# Mutating an antibody Fv against an anti-sigma factor antagonist

An isoleucine on a target helix, touched by both antibody chains at the start, marked this site on an anti-sigma factor antagonist from Alphaproteobacteria. Every structure and binding effect described here was computed, not measured.

Target: MQIGESNHGTILIVTVAGRLDSTTSPEFEKHILGRIEAGQTDILVDFAALDFISSAGLRVMLMAAKRVKAAKGRMALCGLNDNIAKVFEISGFLSIFTVYPDQQAALAATA

Starting Fv: VH: EVKLLESGPGLVAPSESLSITCTISGFSLTKYGVSWIRQPPGKGLEWLGVISKNGSTDFNSLFKSRLSITRDNSKSQVFLEMDSLQTDDTAMYYCAKVGDVAPFGYWGQGTSVTVSS VL: EIVMTQSPKFMSTSIGDRVNITCKATQNDEAYLTWYQQKPGQSPQALIFLISTRATGVPARFTGSGSGTDFTLTINNVKSEDLADYFCLQLNEYRFTFGSGTKLEIK

Here is the predicted structure of the unmutated complex.
Amino acid sequence: MQIGESNHGTILIVTVAGRLDSTTSPEFEKHILGRIEAGQTDILVDFAALDFISSAGLRVMLMAAKRVKAAKGRMALCGLNDNIAKVFEISGFLSIFTVYPDQQAALAATA
Amino acid sequence: EVKLLESGPGLVAPSESLSITCTISGFSLTKYGVSWIRQPPGKGLEWLGVISKNGSTDFNSLFKSRLSITRDNSKSQVFLEMDSLQTDDTAMYYCAKVGDVAPFGYWGQGTSVTVSS
Amino acid sequence: EIVMTQSPKFMSTSIGDRVNITCKATQNDEAYLTWYQQKPGQSPQALIFLISTRATGVPARFTGSGSGTDFTLTINNVKSEDLADYFCLQLNEYRFTFGSGTKLEIK
């Protein structure tokens, strides 16, 4: 699992590649919650290279979303492949997040 | 005020088919899926299958050849069909909302189905 | 296919005791794991979801833990109203698998 970052204005773009499972989710949790605690509250998570997400990964996403909301920010997703999108649907998480096809669509909507 | 209500035949003869209707309120079938679960008397829960918000279905492999799940979004109804019933298909049949914050966060009260010769 | 095995199958306990119920999966695939409580004559209700998060209104004496293939529901300070059947539920991709179930009786 690889985590990348970039910025677009005030938006922190976090890219995640590989798998979010019980062995990789602690690293992602530390990264994303650390950024939120440091004051980054406008976040786009790009899952275009994500192959798998487990309940451990979904728990991190829920926790991050709650903290961003408490900080009056927003968190959006992009790049969900069909399998990942279905996992978010049946867990109920697809209705929690604003989801865009890709980074360009997400950044254009937030301009 | 999410509600689900199962309605079924009560009694079915062996080798015949079962049809159960789940009528929902308080959520849209275009936003949330519905799952079917059964519980034989005095036994545990068995997941049967699910219809996702986009209409695609997935089934427990043990039942897949005998099951069909369909829906009518305009009537807020989901339908379970099961073929070739045997006496060990006797159970309480539940429908449940898929994926609020927990899978199956809201369940119907169940409908009892007895398969008797 | 994934099988979820719960243990013990039956347990008799006293008010105030601590109870552990385990759920084991046959594969080390990550799962969306939920615990359900089913009181006599009722439909199941969600107790713990995402392994360790309590559902709304669930007392703090219920805790969930585990990872990989091994998961535990702990009930601290058992009360008479905890008389129920308990089930784990795993989501793997688009398939749900219930555990075999644990019947908890109160002496």

Numbering runs sequentially along each chain. H: and L: mark the heavy and light chains, and unprefixed residues, such as that isoleucine, I90, belong to the target.

1. The first variant combined K to Y at position H:53, N to L at H:54, V to L at H:98 and G to E at H:99. H:K53 had hydrogen-bonded to E89 through its backbone, H:V98 lay against I90, and the others skirted E89. The set was predicted to impair binding. No reliable pose emerged; trading a lysine for a glutamate near E89 may have been unfavorable.

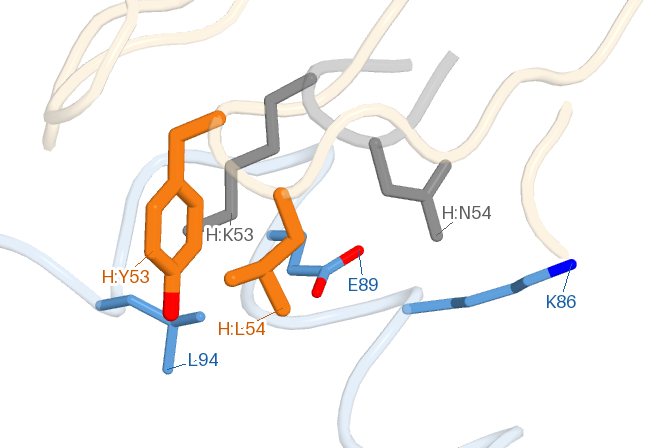
K to Y at H:53 and N to L at H:54 near K86, E89 and L94, with old side chains gray, new ones orange and target residues blue. Throughout, dashed lines are the polar contacts of just the one model drawn; the discussion ignores those that don't recur across predictions.

2. G to Y at position H:33 came with V to L at H:101. The glycine had no stable contact, and the valine grazed S91. Predicted to improve binding, the pair became the running best. H:Y33 hydrogen-bonded to E89 and covered I90, while H:L101 reached F93 and bonded to S91, backbone to backbone. Both larger residues probably buried more nonpolar surface.

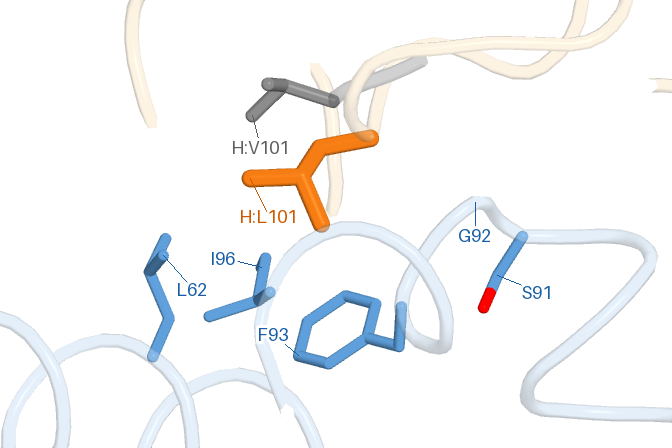
V to L at H:101, with L62, S91, G92, F93 and I96.

3. Next came D to N at position H:100, which had no lasting contact, and L to I at L:33, which brushed S55. Predicted binding hardly changed, and neither was kept. H:N100 hydrogen-bonded to S95, perhaps offset by H:L101 losing its bond to S91.

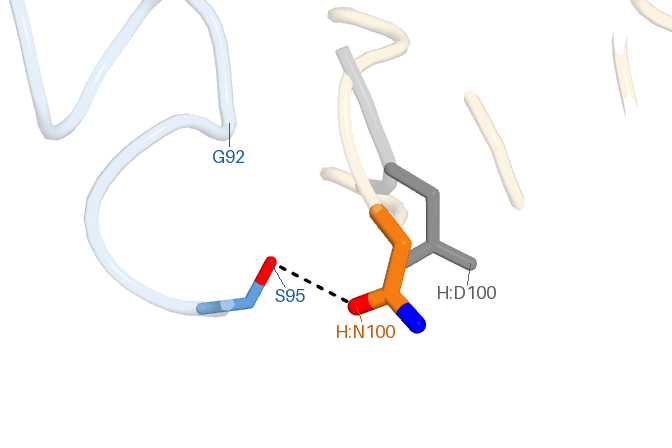
D to N at H:100, with G92 and S95.

4. L to E at position L:50 and L to Y at L:91 replaced two leucines, the first nestled among S55, L58, R59 and F93, the second against I90. This variant was predicted to impair binding severely and could not be placed with confidence. A carboxylate beside L58 and F93, or a bulky ring at I90, could be responsible.

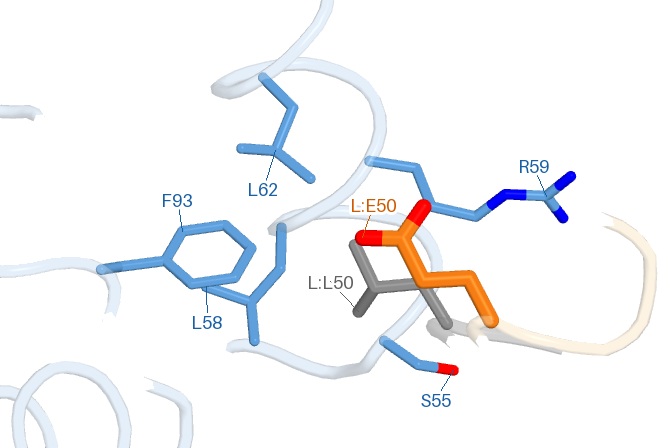
L to E at L:50, with S55, L58, R59, L62 and F93.

5. Two glycines entered: A to G at position L:31, whose backbone bonded to S55, and E to G at L:93, which had no persistent partner. They were predicted to improve binding and were carried forward. The S55 bond survived, L:G93 grazed I90, and L:Y32 reached F93. Added flexibility may have let the loops settle, though the contacts explain little.

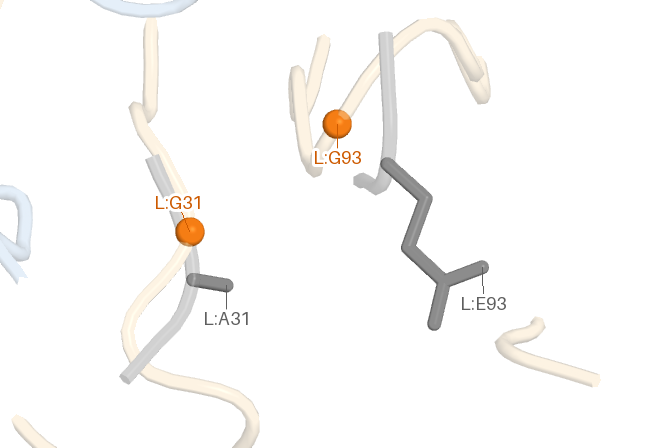
A to G at L:31 and E to G at L:93.

6. This variant made G to Y at position L:31, L to F at L:50, L to N at L:91 and G to H at L:93. L:G31 had bonded to S55, L:L50 occupied the L58, L62 and F93 patch, L:L91 covered I90 and S91, and L:G93 skimmed I90. The set was predicted to impair binding sharply. L:Y31 found F52 and L:H93 found N83, but L:F50 missed L62 and L:N91 scarcely reached I90, suggesting a poorer nonpolar fit.

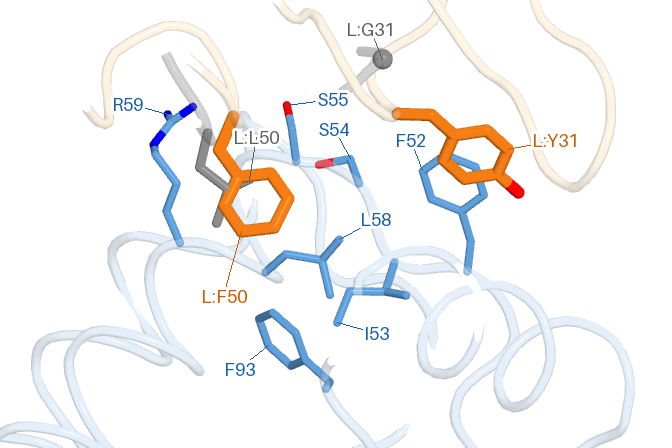
L to F at L:50 and G to Y at L:31, with F52, S55, L58, R59 and F93.

7. K to S at position H:53 accompanied Y to L at L:32. The lysine had formed a salt bridge with E89, and the tyrosine touched L58, S91 and F93. Together they were predicted to impair binding. H:S53 hydrogen-bonded to E89 and L:L32 met S55 and L58, apparently not enough to replace the charge pair and aromatic contact.

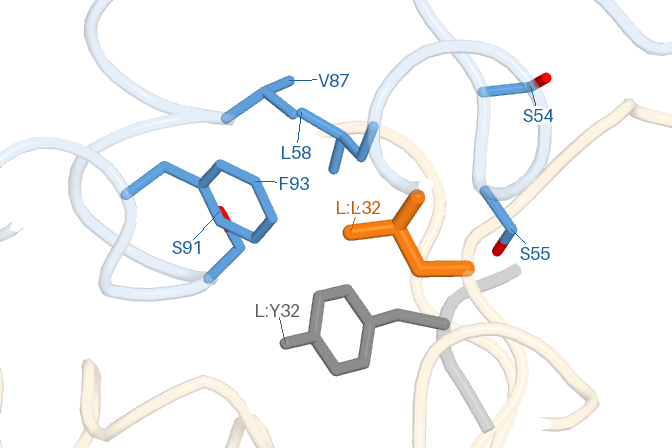
Y to L at L:32, with S55, L58, S91 and F93.

8. S to W at position H:52, previously without a steady contact, was paired with D to G at H:100, which bordered S91 and G92. The pair was predicted to impair binding greatly. H:W52 reached I90 and H:G100 bonded to the G92 backbone, but H:Y33 lost I90 and L:Y32 lost F93. The new contacts may have displaced better ones.

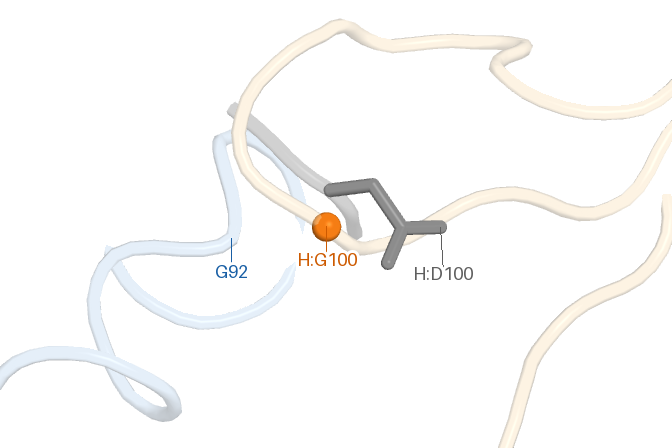
D to G at H:100, with G92.

9. L to R at position L:50 and L to H at L:91 exchanged the leucines facing F93 and I90. These mutations were predicted to impair binding heavily, and no dependable pose was found. Arginine might repel R59, but every replacement of this pair had fared badly, pointing more broadly to leucine's shape and hydrophobicity.

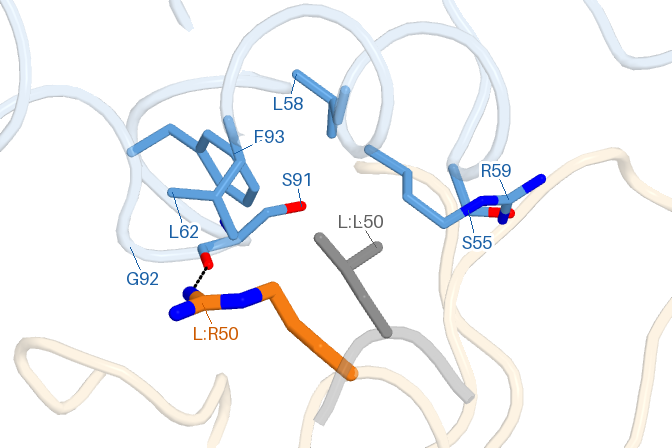
L to R at L:50, with L58, R59, L62 and F93.

10. G to L at position L:31, the backbone partner of S55, joined Y to R at L:94, which rested on K86. The variant was predicted to impair binding. The S55 bond held, L:R94 lay against I90, and L:Y32 left F93. A positive charge near K86 was one possible cost.

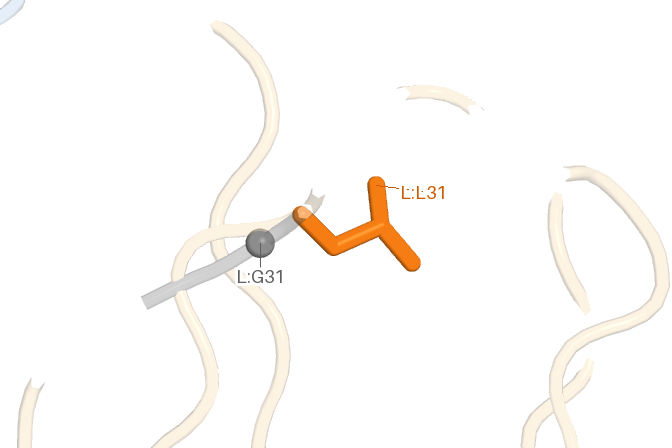
G to L at L:31.

11. S to W at position H:52 returned, now with V to N at H:98; the serine had no regular partner, and the valine touched I90. This combination was predicted to improve binding and became the running best. H:W52 spanned K86, E89 and I90, H:N98 met G92, and H:L101 reached L62, although the H:K53 salt bridge disappeared. Moving H:98 off I90 perhaps let the tryptophan sit better than in variant 8.

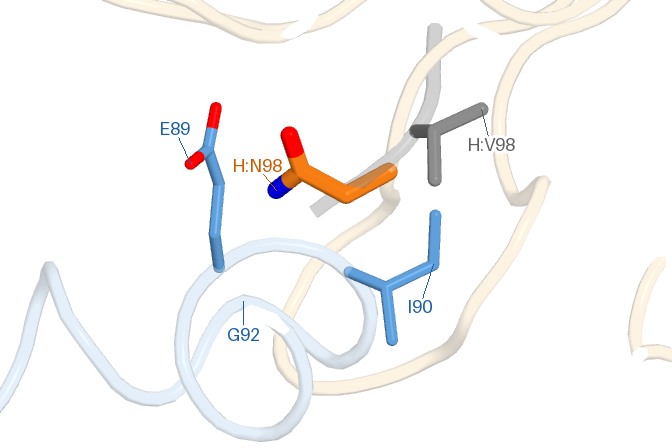
V to N at H:98, with E89, I90 and G92.

12. K to S at position H:53 and Y to L at L:32 were repeated, with the lysine now contacting E89 without a salt bridge and the tyrosine touching S55, L58 and S91. Predicted binding stayed about level, so the running best stood. H:S53 hydrogen-bonded to E89, and L:L32 contacted S54, S55, L58 and V87. Unlike in variant 7, these positions had no salt bridge or F93 contact to lose, which may explain the difference.

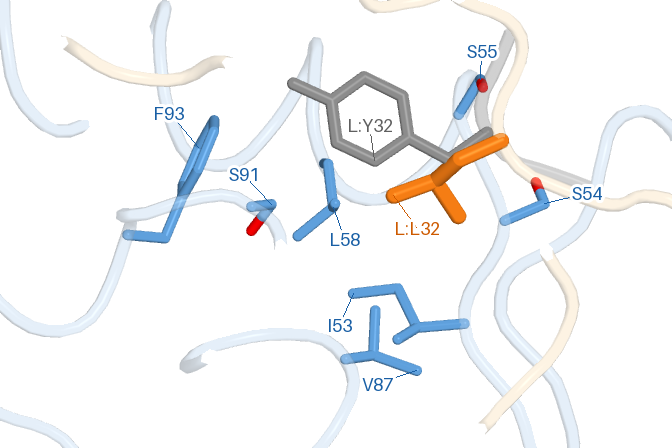
Y to L at L:32, with S54, S55, L58 and V87.

13. Y to H at position H:33 came with I to V at L:51. The tyrosine had covered E89 and I90 and bonded to the I90 backbone; the isoleucine touched S55. The two were predicted to impair binding. H:H33 retained the packing but lost that bond, and L:V51 left S55, so both were plausibly too short.

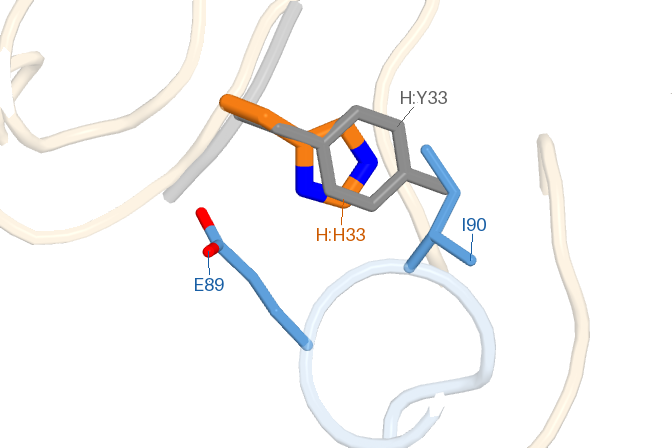
Y to H at H:33, with E89 and I90.

14. Y to G at position H:33 removed the ring over E89 and I90, while L to Q at L:33 changed a residue grazing S55. This too was predicted to impair binding. H:G33 made only a backbone bond to E89, and L:Q33 had no stable contact. H:N98 shifted onto I90, seemingly a poor substitute for the tyrosine.

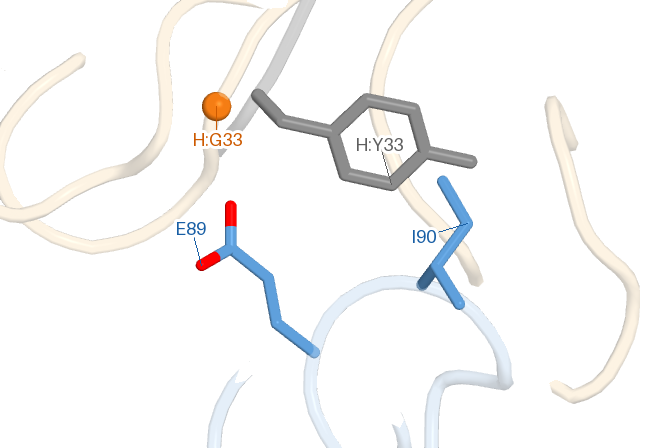
Y to G at H:33, with E89 and I90.

15. Y to N at position H:32, D to G at H:100, Y to L at L:32 and Y to T at L:94 came together. L:Y32 had touched S55, L58 and S91; H:Y32 and L:Y94 merely brushed E89 and N83, and H:D100 had no firm contact. The set was predicted to improve binding and was kept. L:L32 added S54 and V87, and H:L101 regained G92, while the other three mutated residues stayed peripheral. Closer packing may have helped, but no single mutation can be credited.

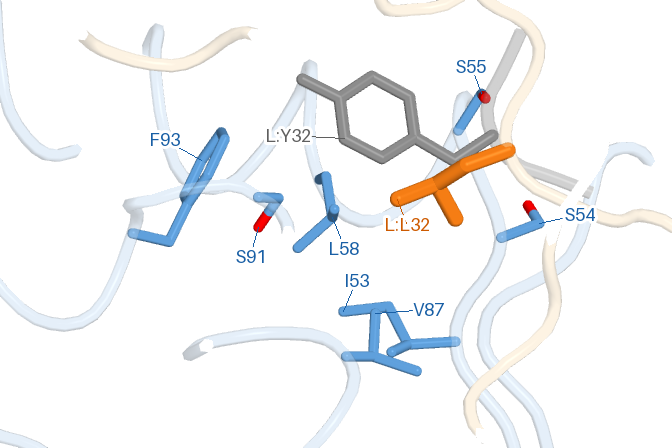
Y to L at L:32, with S54, S55, L58 and V87.

Variant 15, which inherited the mutations of variants 2, 5 and 11, was the best overall. It had a confidently modelled interface and was predicted to bind far better than the start.

Final Fv: VH: EVKLLESGPGLVAPSESLSITCTISGFSLTKNYVSWIRQPPGKGLEWLGVIWKNGSTDFNSLFKSRLSITRDNSKSQVFLEMDSLQTDDTAMYYCAKNGGLAPFGYWGQGTSVTVSS VL: EIVMTQSPKFMSTSIGDRVNITCKATQNDEGLLTWYQQKPGQSPQALIFLISTRATGVPARFTGSGSGTDFTLTINNVKSEDLADYFCLQLNGTRFTFGSGTKLEIK

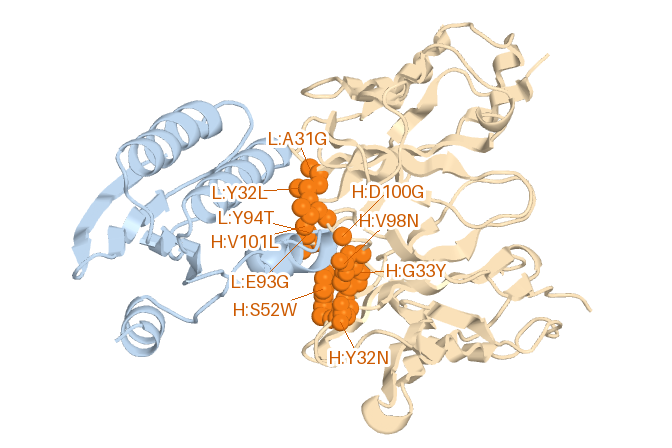
The final complex, with the target pale blue, the binder pale orange and side chains that differ from the start as orange spheres.

The predictions favor surrounding I90 with large aromatics at H:33 and H:52 and leucine at L:91, supported by L:F96 and H:F104. They favor leucines at H:101, L:32 and L:50 for the nonpolar surface of L58, L62, V87, F93 and I96. Polar partners suit the rim: H:D58 for K86, the H:53 backbone for E89, L:E30 for S22 and L:S52 for R59. With the caveat that mutations always came in groups, the predictions argue against shrinking H:Y33, enlarging L:G31, or replacing the L:50 and L:91 leucines with charged, polar or aromatic side chains.